# Fitting a nanobody to the helices of a streptococcal DUF5082 protein

How do you grip a helical surface where small polar serines and charged side chains are mixed in with leucine and methionine? Covering the greasy parts tends to strip water from their polar neighbours, which then need new partners. That is the problem this site on a DUF5082 domain-containing protein from Streptococcus poses for a nanobody (VHH).

Target sequence: MGKAALQADLNRCLGKLSEVNGKLGKLRTALSNLQGVSTAIEYVLVSPENIKSSYHLAGHPYDEEAQTEKNTVDKTVEKYDEYKQNMISRLSSKISSLESEAASLRSGINMLSQAIARAKED

Starting nanobody: EVQLVESGGGLVQPGGSLRLSCAASGFTFDEDYMSWVRQAPGKGLEWVATISSDGRYIDYVDSVQGRFTISRDNAKKSLYLQMNSLRAEDTAVYYCARFVIDPDSSSDDGFKRGQGTLVTVSS

The two are predicted to dock like this:
């Protein structure tokens, strides 16, 4: 492989690494933001005091309706948490894939830099 | 369509050896740099080794240097990883991956990998 071809490959690797690093920055910010989302909102949704207060229920005949509403809220919170964890998992997986690609590109850049230096000495 | 098919994984005792293979199709294999990456249970992808398109330049992650050997056969469109002196921490799903220098490819398309092959190192 000639020196000009080696330099062209190096330049392409550098450009691709810049693109990958840009995507990583955006995804890392998105993951950080998602992980910071709303422990307080989840707390409010599942608080027994909030549920009881909202319905103003007392006594026996309507405990089944109160329990049904509580079960529905509990199931909704569980689905919300599963959705959040699924999104965290997807973002983390994509970040990991891009980090592995960046490591491959840095390896290629190191190889090409050495090859160009050796071509000058020969 | 780019396809990469890994094989050769299995169960092996510490100190043992395995040879992984990757069959490639749907791209000009001899123009692309190739890598092995791995994913241990519950962990992210880790880069393992890279080989240049003509096989002249090779690099490894420090933890496998001296134990693993990457190679390629461009006539057979195949990539290989010889793994010797295997350790429990080498347990992972191993993937071959191309990284495409071509500016017309997206990074997602350029780092396509196959289904992987499981290597389990356990006594």
């Amino acid at each position: 492989m000639g020196k000009a071809a080696l330099q062209a490959d190096l330049n392409r690797c550098l450009g691709k690494l810049s693109e990958v690093n840009g995507k990583l920055g955006k995804l890392r910010t998105a993951l950080s933001n998602l992980q910071g989302v709303s422990t307080a909102i989840e707390y409010v949704l599942v608080s027994p005091e909030n549920i009881k207060s909202s319905y103003h229920l007392a006594g026996h005949p309507y405990d089944e309706e109160a329990q049904t509403e509580k079960n529905t809220v509990d199931k909704t919170v569980e689905k919300y948490d599963e959705y959040k964890q699924n999104m965290i998992s997807r973002l983390s997986s994509k970040i990991s894939s891009l980090e592995s690609e960046a490591a491959s590109l840095r390896s290629g850049i190191n190889m090409l830099s050495q090859a160009i230096a050796r071509a000058k000495e020969d | 369509e780019v396809q990469l098919v890994e094989s050769g994984g299995g169960l092996v005792q510490p100190g043992g050896s395995l040879r992984l293979s990757c069959a490639a199709s749907g791209f000009t294999f001899d123009e692309d740099y190739m890598s092995w990456v791995r994913q241990a249970p519950g962990k992210g992808l880790e880069w393992v080794a890279t080989i240049s398109s003509d096989g002249r330049y090779i690099d490894y992650v420090d933890s496998v240097q001296g134990r693993f050997t990457i190679s390629r056969d461009n006539a057979k469109k195949s990539l290989y990883l010889q793994m010797n002196s295997l350790r429990a921490e080498d347990t992972a799903v191993y993937y071959c991956a191309r990284f495409v220098i071509d500016p017309d490819s997206s990074s997602d398309d350029g780092f396509k990998r196959g289904q992987g092959t499981l290597v389990t190192v356990s006594s």

All structures and binding effects here are computed predictions, not laboratory measurements. Each candidate makes swaps in the best nanobody so far, the parent. Numbering is sequential along each chain, not by an antibody scheme.

## 1. Y57R and S107Y

Y57R with S107Y is predicted to be strongly unfavorable for binding. In the parent, CDR2 Tyr57 lies against target Met111 and Ala115, while CDR3 Ser107 hydrogen-bonds to target Lys23. The candidate cannot be placed reliably, so there are no new contacts to interpret, and it is dropped.

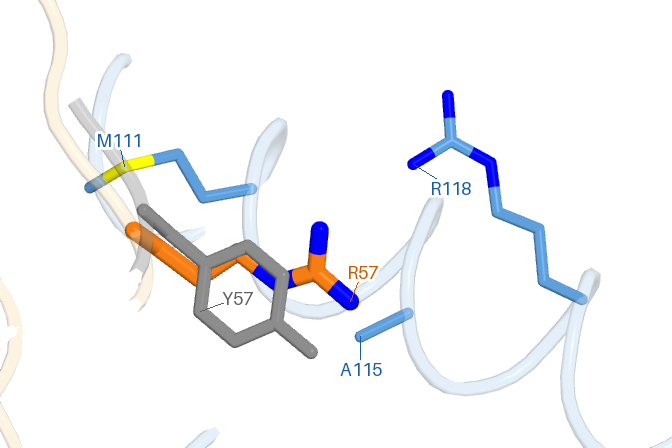
Y57R beside target Met111, Ala115 and Arg118, with the old side chain gray, the new one orange and target residues blue. In every panel, a dashed line is a polar contact in that particular model; the discussion ignores those that don't recur across predictions.

## 2. Y33T and F111G

When Y33T and F111G enter the parent, predicted binding weakens. CDR1 Tyr33 only grazes the target here, but CDR3 Phe111 rests on target Ser100 and Glu101, which glycine cannot cover. The pose shifts, losing hydrogen bonds to target Ser96 and Ser104. The missing Phe111 ring is a plausible cause, though the swaps are not separated. Neither is kept.

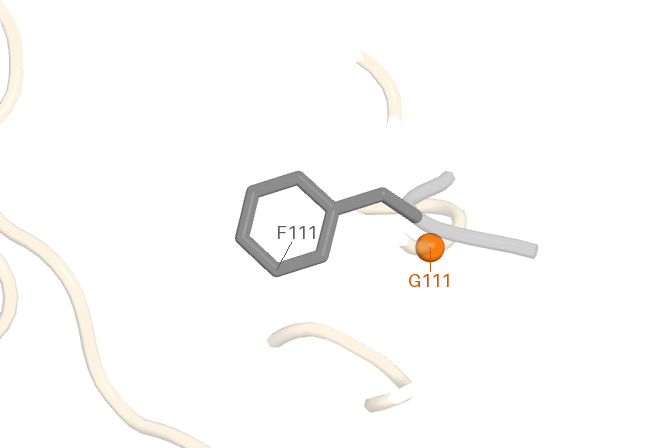
F111G, with the old binder laid onto the new pose and no target residue close enough to draw.

## 3. I58T and S105V

Under I58T and S105V, the modelled interface becomes stronger. CDR2 position 58 still just brushes target Met111, and CDR3 position 105 keeps its backbone hydrogen bond to target Lys16. The benefit may be indirect: binder Thr50 gains a hydrogen bond to target Ser107, and framework Leu45 reaches target Ser100. This candidate becomes the parent.

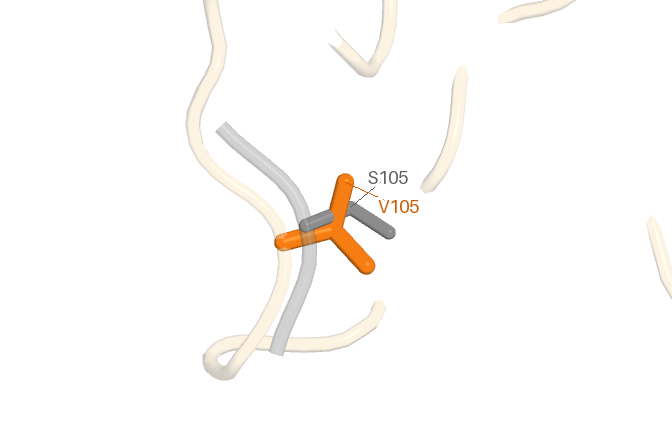
S105V, with no target residue near enough to draw.

## 4. T58I and F111L

The prediction for T58I with F111L is unfavorable. Restored Ile58 remains peripheral, while Leu111 keeps the ring's contacts with target Ser100 and Glu101 and adds Ser97. Contacts alone don't explain the loss, and the parent stays.

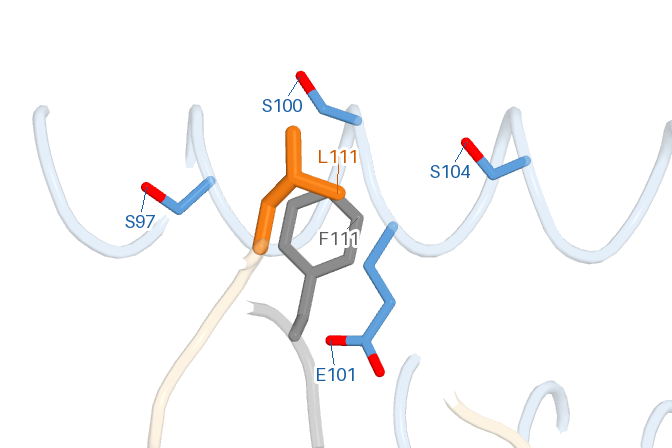
F111L among target Ser97, Ser100, Glu101 and Ser104.

## 5. S52M, D59Q and D102W

Introducing S52M, D59Q and D102W leaves predicted binding essentially unchanged. In CDR2, Met52 only skims the target's hydrophobic patch, and Gln59 loses the aspartate's hydrogen bond to target Ser107. CDR3 Trp102 leans on target Arg12, but binder Pro103 stops doing so. Gains and losses may cancel, and nothing is kept.

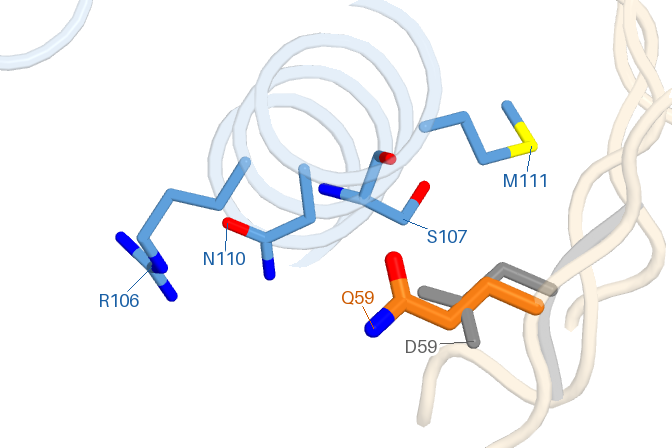
D59Q near target Arg106, Ser107, Asn110 and Met111.

## 6. S53T and D59N

With S53T and D59N, the computed interface is neither stronger nor weaker. CDR2 position 53 loses a faint contact with target Met1. Asn59 preserves the hydrogen bond to target Ser107, suggesting that this bond needs no negative charge. The parent stands.

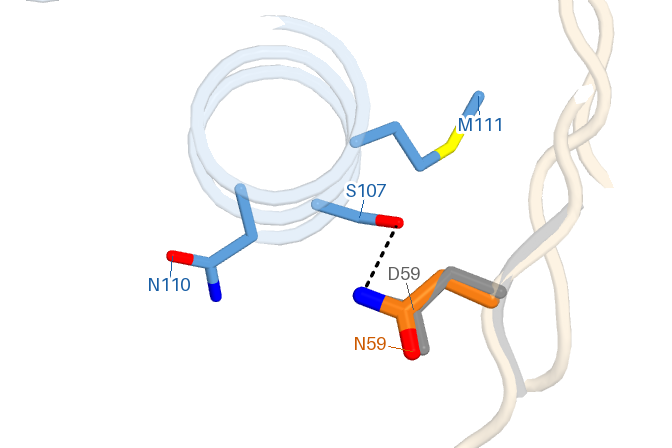
D59N beside target Ser107, Asn110 and Met111.

## 7. D102R and S107E

D102R plus S107E is computed to be unfavorable. Arg102 forms a salt bridge with target Asp9 but sits near target Arg12. Binder Ser107 hydrogen-bonds to target Glu19 and Lys23, whereas glutamate pairs with the lysine and faces a like charge in Glu19. Repulsion may offset the attractions, and backbone bonds to target Lys16 also disappear. Both swaps are discarded.

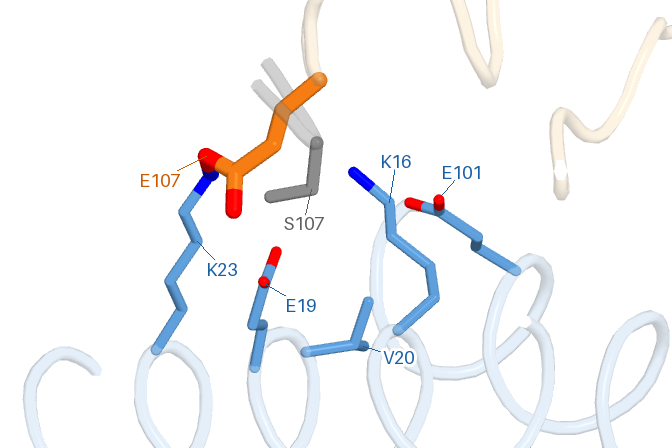
S107E with target Lys16, Glu19, Val20, Lys23 and Glu101.

## 8. F99L and S107Y

When F99L and S107Y are introduced, expected binding stays about the same. CDR3 Leu99 covers target Ser104 and Leu105 as phenylalanine does, so a ring seems unnecessary there. Tyr107 hydrogen-bonds to target Glu101 instead of Glu19 and Lys23, while binder Thr50 switches from target Ser107 to Ser104. The parent is retained.

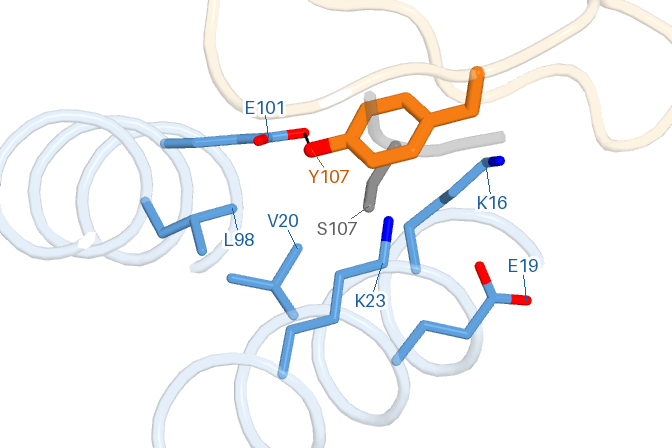
S107Y with target Lys16, Glu19, Val20, Lys23, Leu98 and Glu101.

## 9. D102Q and P103Q

Under D102Q and P103Q, the modelled interface holds roughly level. These CDR3 positions give up a backbone hydrogen bond to target Lys16 and the proline's contact with target Arg12, so those interactions appear dispensable. Neither swap carries forward.

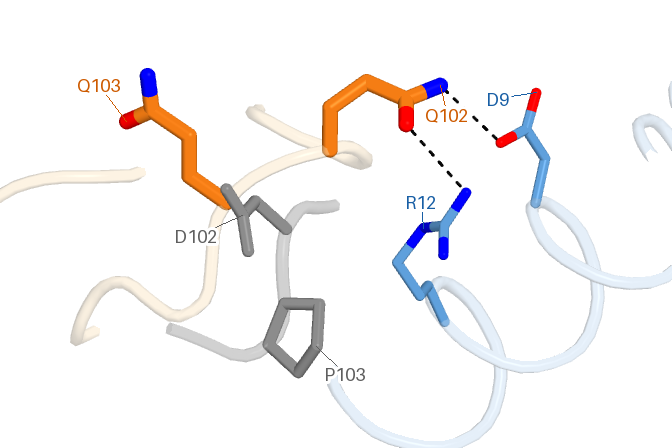
P103Q and D102Q near target Asp9 and Arg12, with the old binder laid onto the new pose.

## 10. S35A and F111Y

S35A with F111Y is predicted to be favorable. CDR1 Ala35 gives up the serine's hydrogen bond to target Ser104. Tyr111 keeps the ring against target Ser100 and Glu101 and adds a hydrogen bond to Ser100. A ring with a polar tip plausibly suits this serine-rich stretch, though alanine may contribute too. This is the new parent.

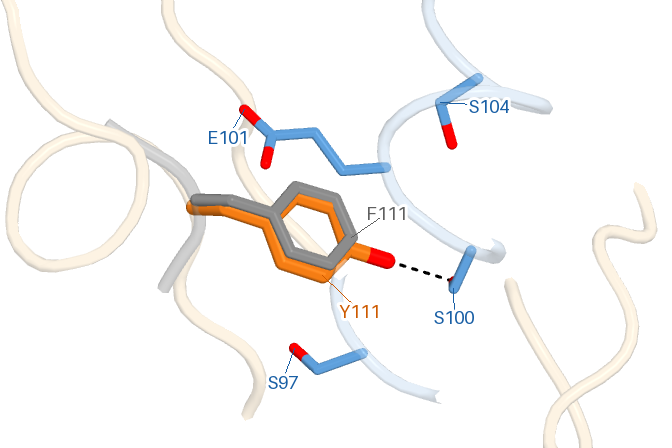
F111Y among target Ser97, Ser100, Glu101 and Ser104.

## 11. F99L, V100A and D102R

Adding F99L, V100A and D102R to CDR3 improves predicted binding. Leu99 retains contact with target Ser104 and Leu105, Ala100 still only grazes target Lys16, and Arg102 brushes target Arg12 as well as Lys16. These contacts don't explain the gain. F99L and D102R appear in earlier, discarded candidates, so context may matter. All three join the parent.

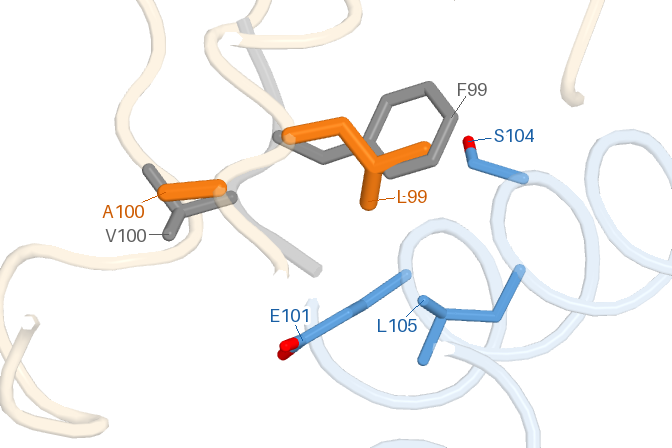
F99L and V100A near target Glu101, Ser104 and Leu105.

## 12. A35S and I101T

Under A35S and I101T, the computed interface becomes weaker. Ser35 regains its bond to target Ser104. CDR3 Ile101 lies across target Asp9, Arg12 and Cys13, and threonine trades the Arg12 packing for a backbone hydrogen bond. Binder Thr50 also loses its bond to target Ser107. The added hydroxyls may not repay the cost of shedding water, and the parent stays.

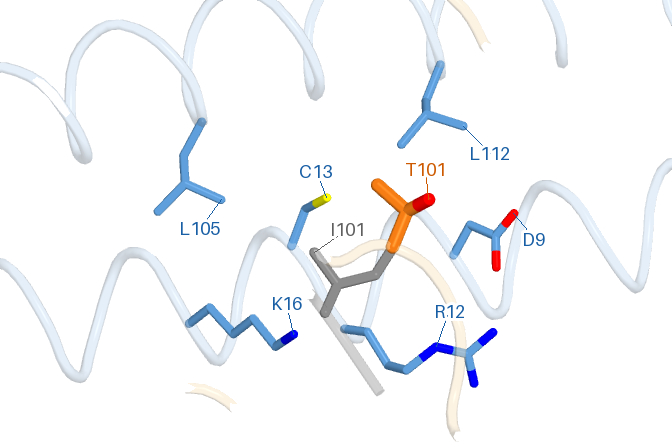
I101T with target Asp9, Arg12, Cys13, Lys16, Leu105 and Leu112.

## 13. T50F and I51V

The prediction for T50F with I51V is strongly unfavorable. In CDR2, Thr50 hydrogen-bonds to target Ser107 and rests against target Met111, which Ile51 hardly reaches. Phenylalanine cannot make that bond and may be too bulky, but no dependable pose emerges to check this. The candidate is dropped.

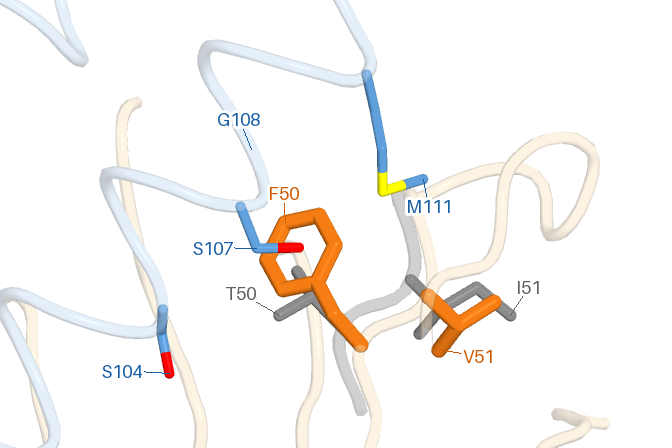
T50F and I51V near target Ser104, Ser107, Gly108 and Met111.

## 14. Y33F and Y111H

When Y33F and Y111H enter the parent, modelled binding weakens. Phe33 spreads from target Leu112 onto Gly108 and Met111 but loses the tyrosine's hydrogen bond to target Asp9. His111 stays on target Glu101 and lets go of Ser100. Extra nonpolar contact apparently fails to replace what the tyrosines offer, and both tyrosines stay.

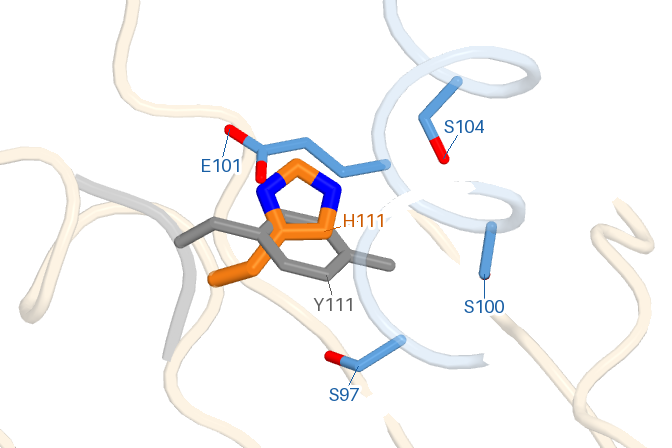
Y111H among target Ser97, Ser100, Glu101 and Ser104.

## 15. Y57R and S107Y

With Y57R and S107Y repeated on the current parent, the predicted interface becomes weaker. Arg57 still meets target Met111 and Ala115 but misses Leu6. Tyr107 lies against target Lys16 and Glu19, without the serine's bond to Lys23. A charge on the hydrophobic patch is the likelier culprit, since candidate 8 tolerates S107Y, albeit in another background. Neither is kept.

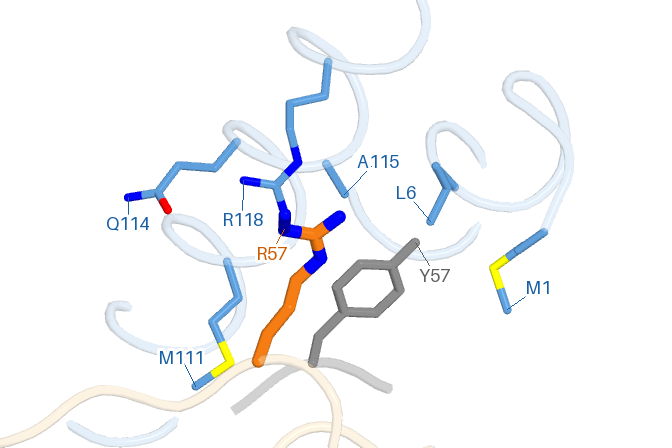
Y57R with target Met1, Leu6, Met111, Gln114, Ala115 and Arg118.

## 16. Y33N, Y57S and Y111F

Together, Y33N, Y57S and Y111F are computed to be highly unfavorable. The parent's tyrosines hydrogen-bond to target Asp9 and Ser100 and cover the target patch around Leu6, Met111 and Leu112. Losing that much ring surface and a hydroxyl at 111 may be why no trustworthy pose results. The parent stands.

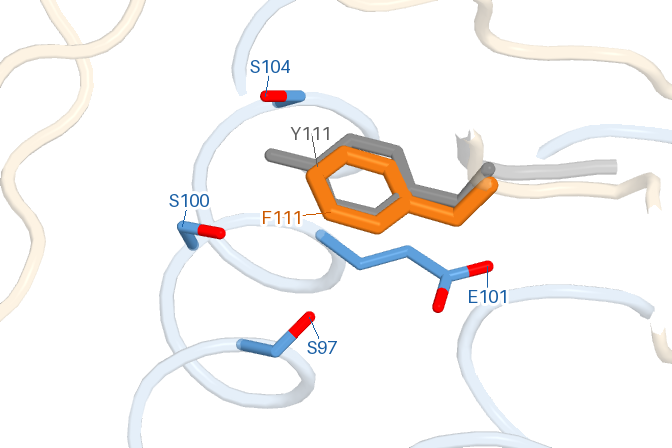
Y111F near target Ser97, Ser100, Glu101 and Ser104, with the variant laid onto the parent's pose.

## 17. S52G, A100I and Y111I

Introducing S52G, A100I and Y111I greatly weakens predicted binding. Binder Ser52 and Ala100 have little target contact, so losing Tyr111 from target Ser100 and Glu101 is the obvious suspect. Still, the other swaps could distort their loops, and the placement is too uncertain to tell. All are discarded.

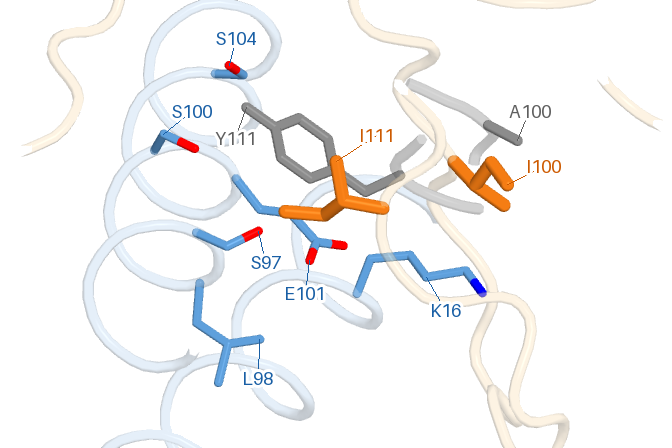
Y111I and A100I near target Lys16, Ser97, Leu98, Ser100, Glu101 and Ser104, with the variant laid onto the parent's pose.

## 18. T58Q and Y111Q

Under T58Q and Y111Q, the interface is expected to become weaker. Position 58 remains marginal. Gln111 hydrogen-bonds to target Ser104 and makes a backbone bond with target Glu101, but leaves Ser100. A flexible polar chain seems a poor substitute for the ring, though T58Q may share the blame. The parent stays.

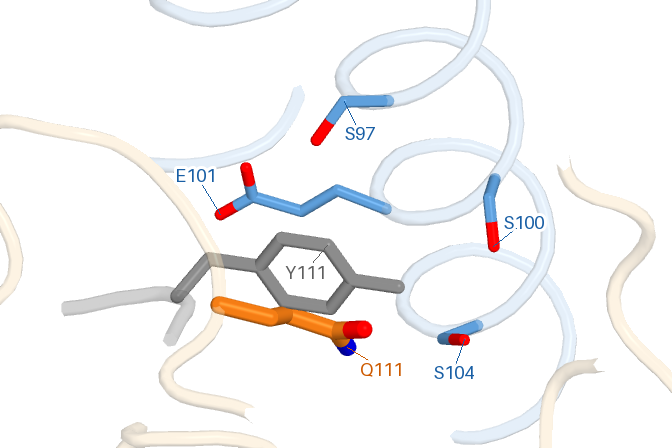
Y111Q among target Ser97, Ser100, Glu101 and Ser104.

## What this target wants from a binder

The best design is candidate 11, carrying S35A, I58T, F99L, V100A, D102R, S105V and F111Y. It has a confidently modelled interface and is predicted to bind far better than the start.

Final nanobody: EVQLVESGGGLVQPGGSLRLSCAASGFTFDEDYMAWVRQAPGKGLEWVATISSDGRYTDYVDSVQGRFTISRDNAKKSLYLQMNSLRAEDTAVYYCARLAIRPDVSSDDGYKRGQGTLVTVSS

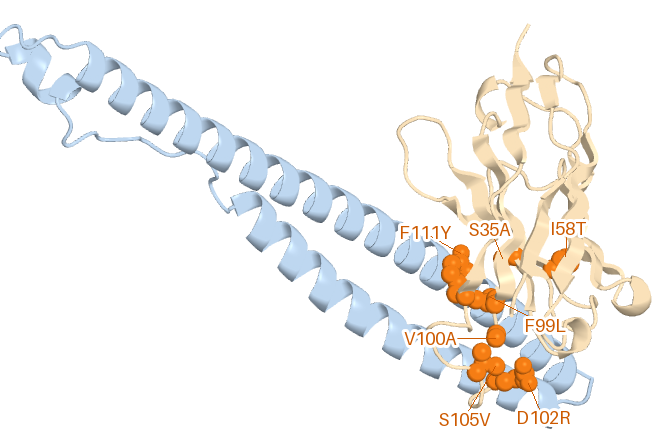
The final complex, with the target pale blue, the binder pale orange and side chains that differ from the start as orange spheres.

Since the swaps always come in groups, preferences at single positions are inferences. The predictions favor side chains that cover surface while also hydrogen-bonding: binder Tyr111 at target Ser100 and Glu101, binder Tyr33 at target Asp9 and Leu112, and compact binder Thr50 at target Ser107 and Met111. Aspartate or asparagine at binder position 59 can partner the same serine.

They also favor uncharged packing from binder Tyr57 on target Leu6, Met111 and Ala115, from leucine or phenylalanine at binder position 99 on target Ser104 and Leu105, and from binder Ile101 across target Asp9, Arg12 and Cys13. Framework Leu45 and Trp47 line the serine-rich helix, though neither is varied.

The predictions disfavor combinations that replace those tyrosines, add bulk at binder position 50, put a charge at 57 or 107, or make 101 polar. On this surface, a new hydrogen bond or salt bridge does not by itself mean better predicted binding.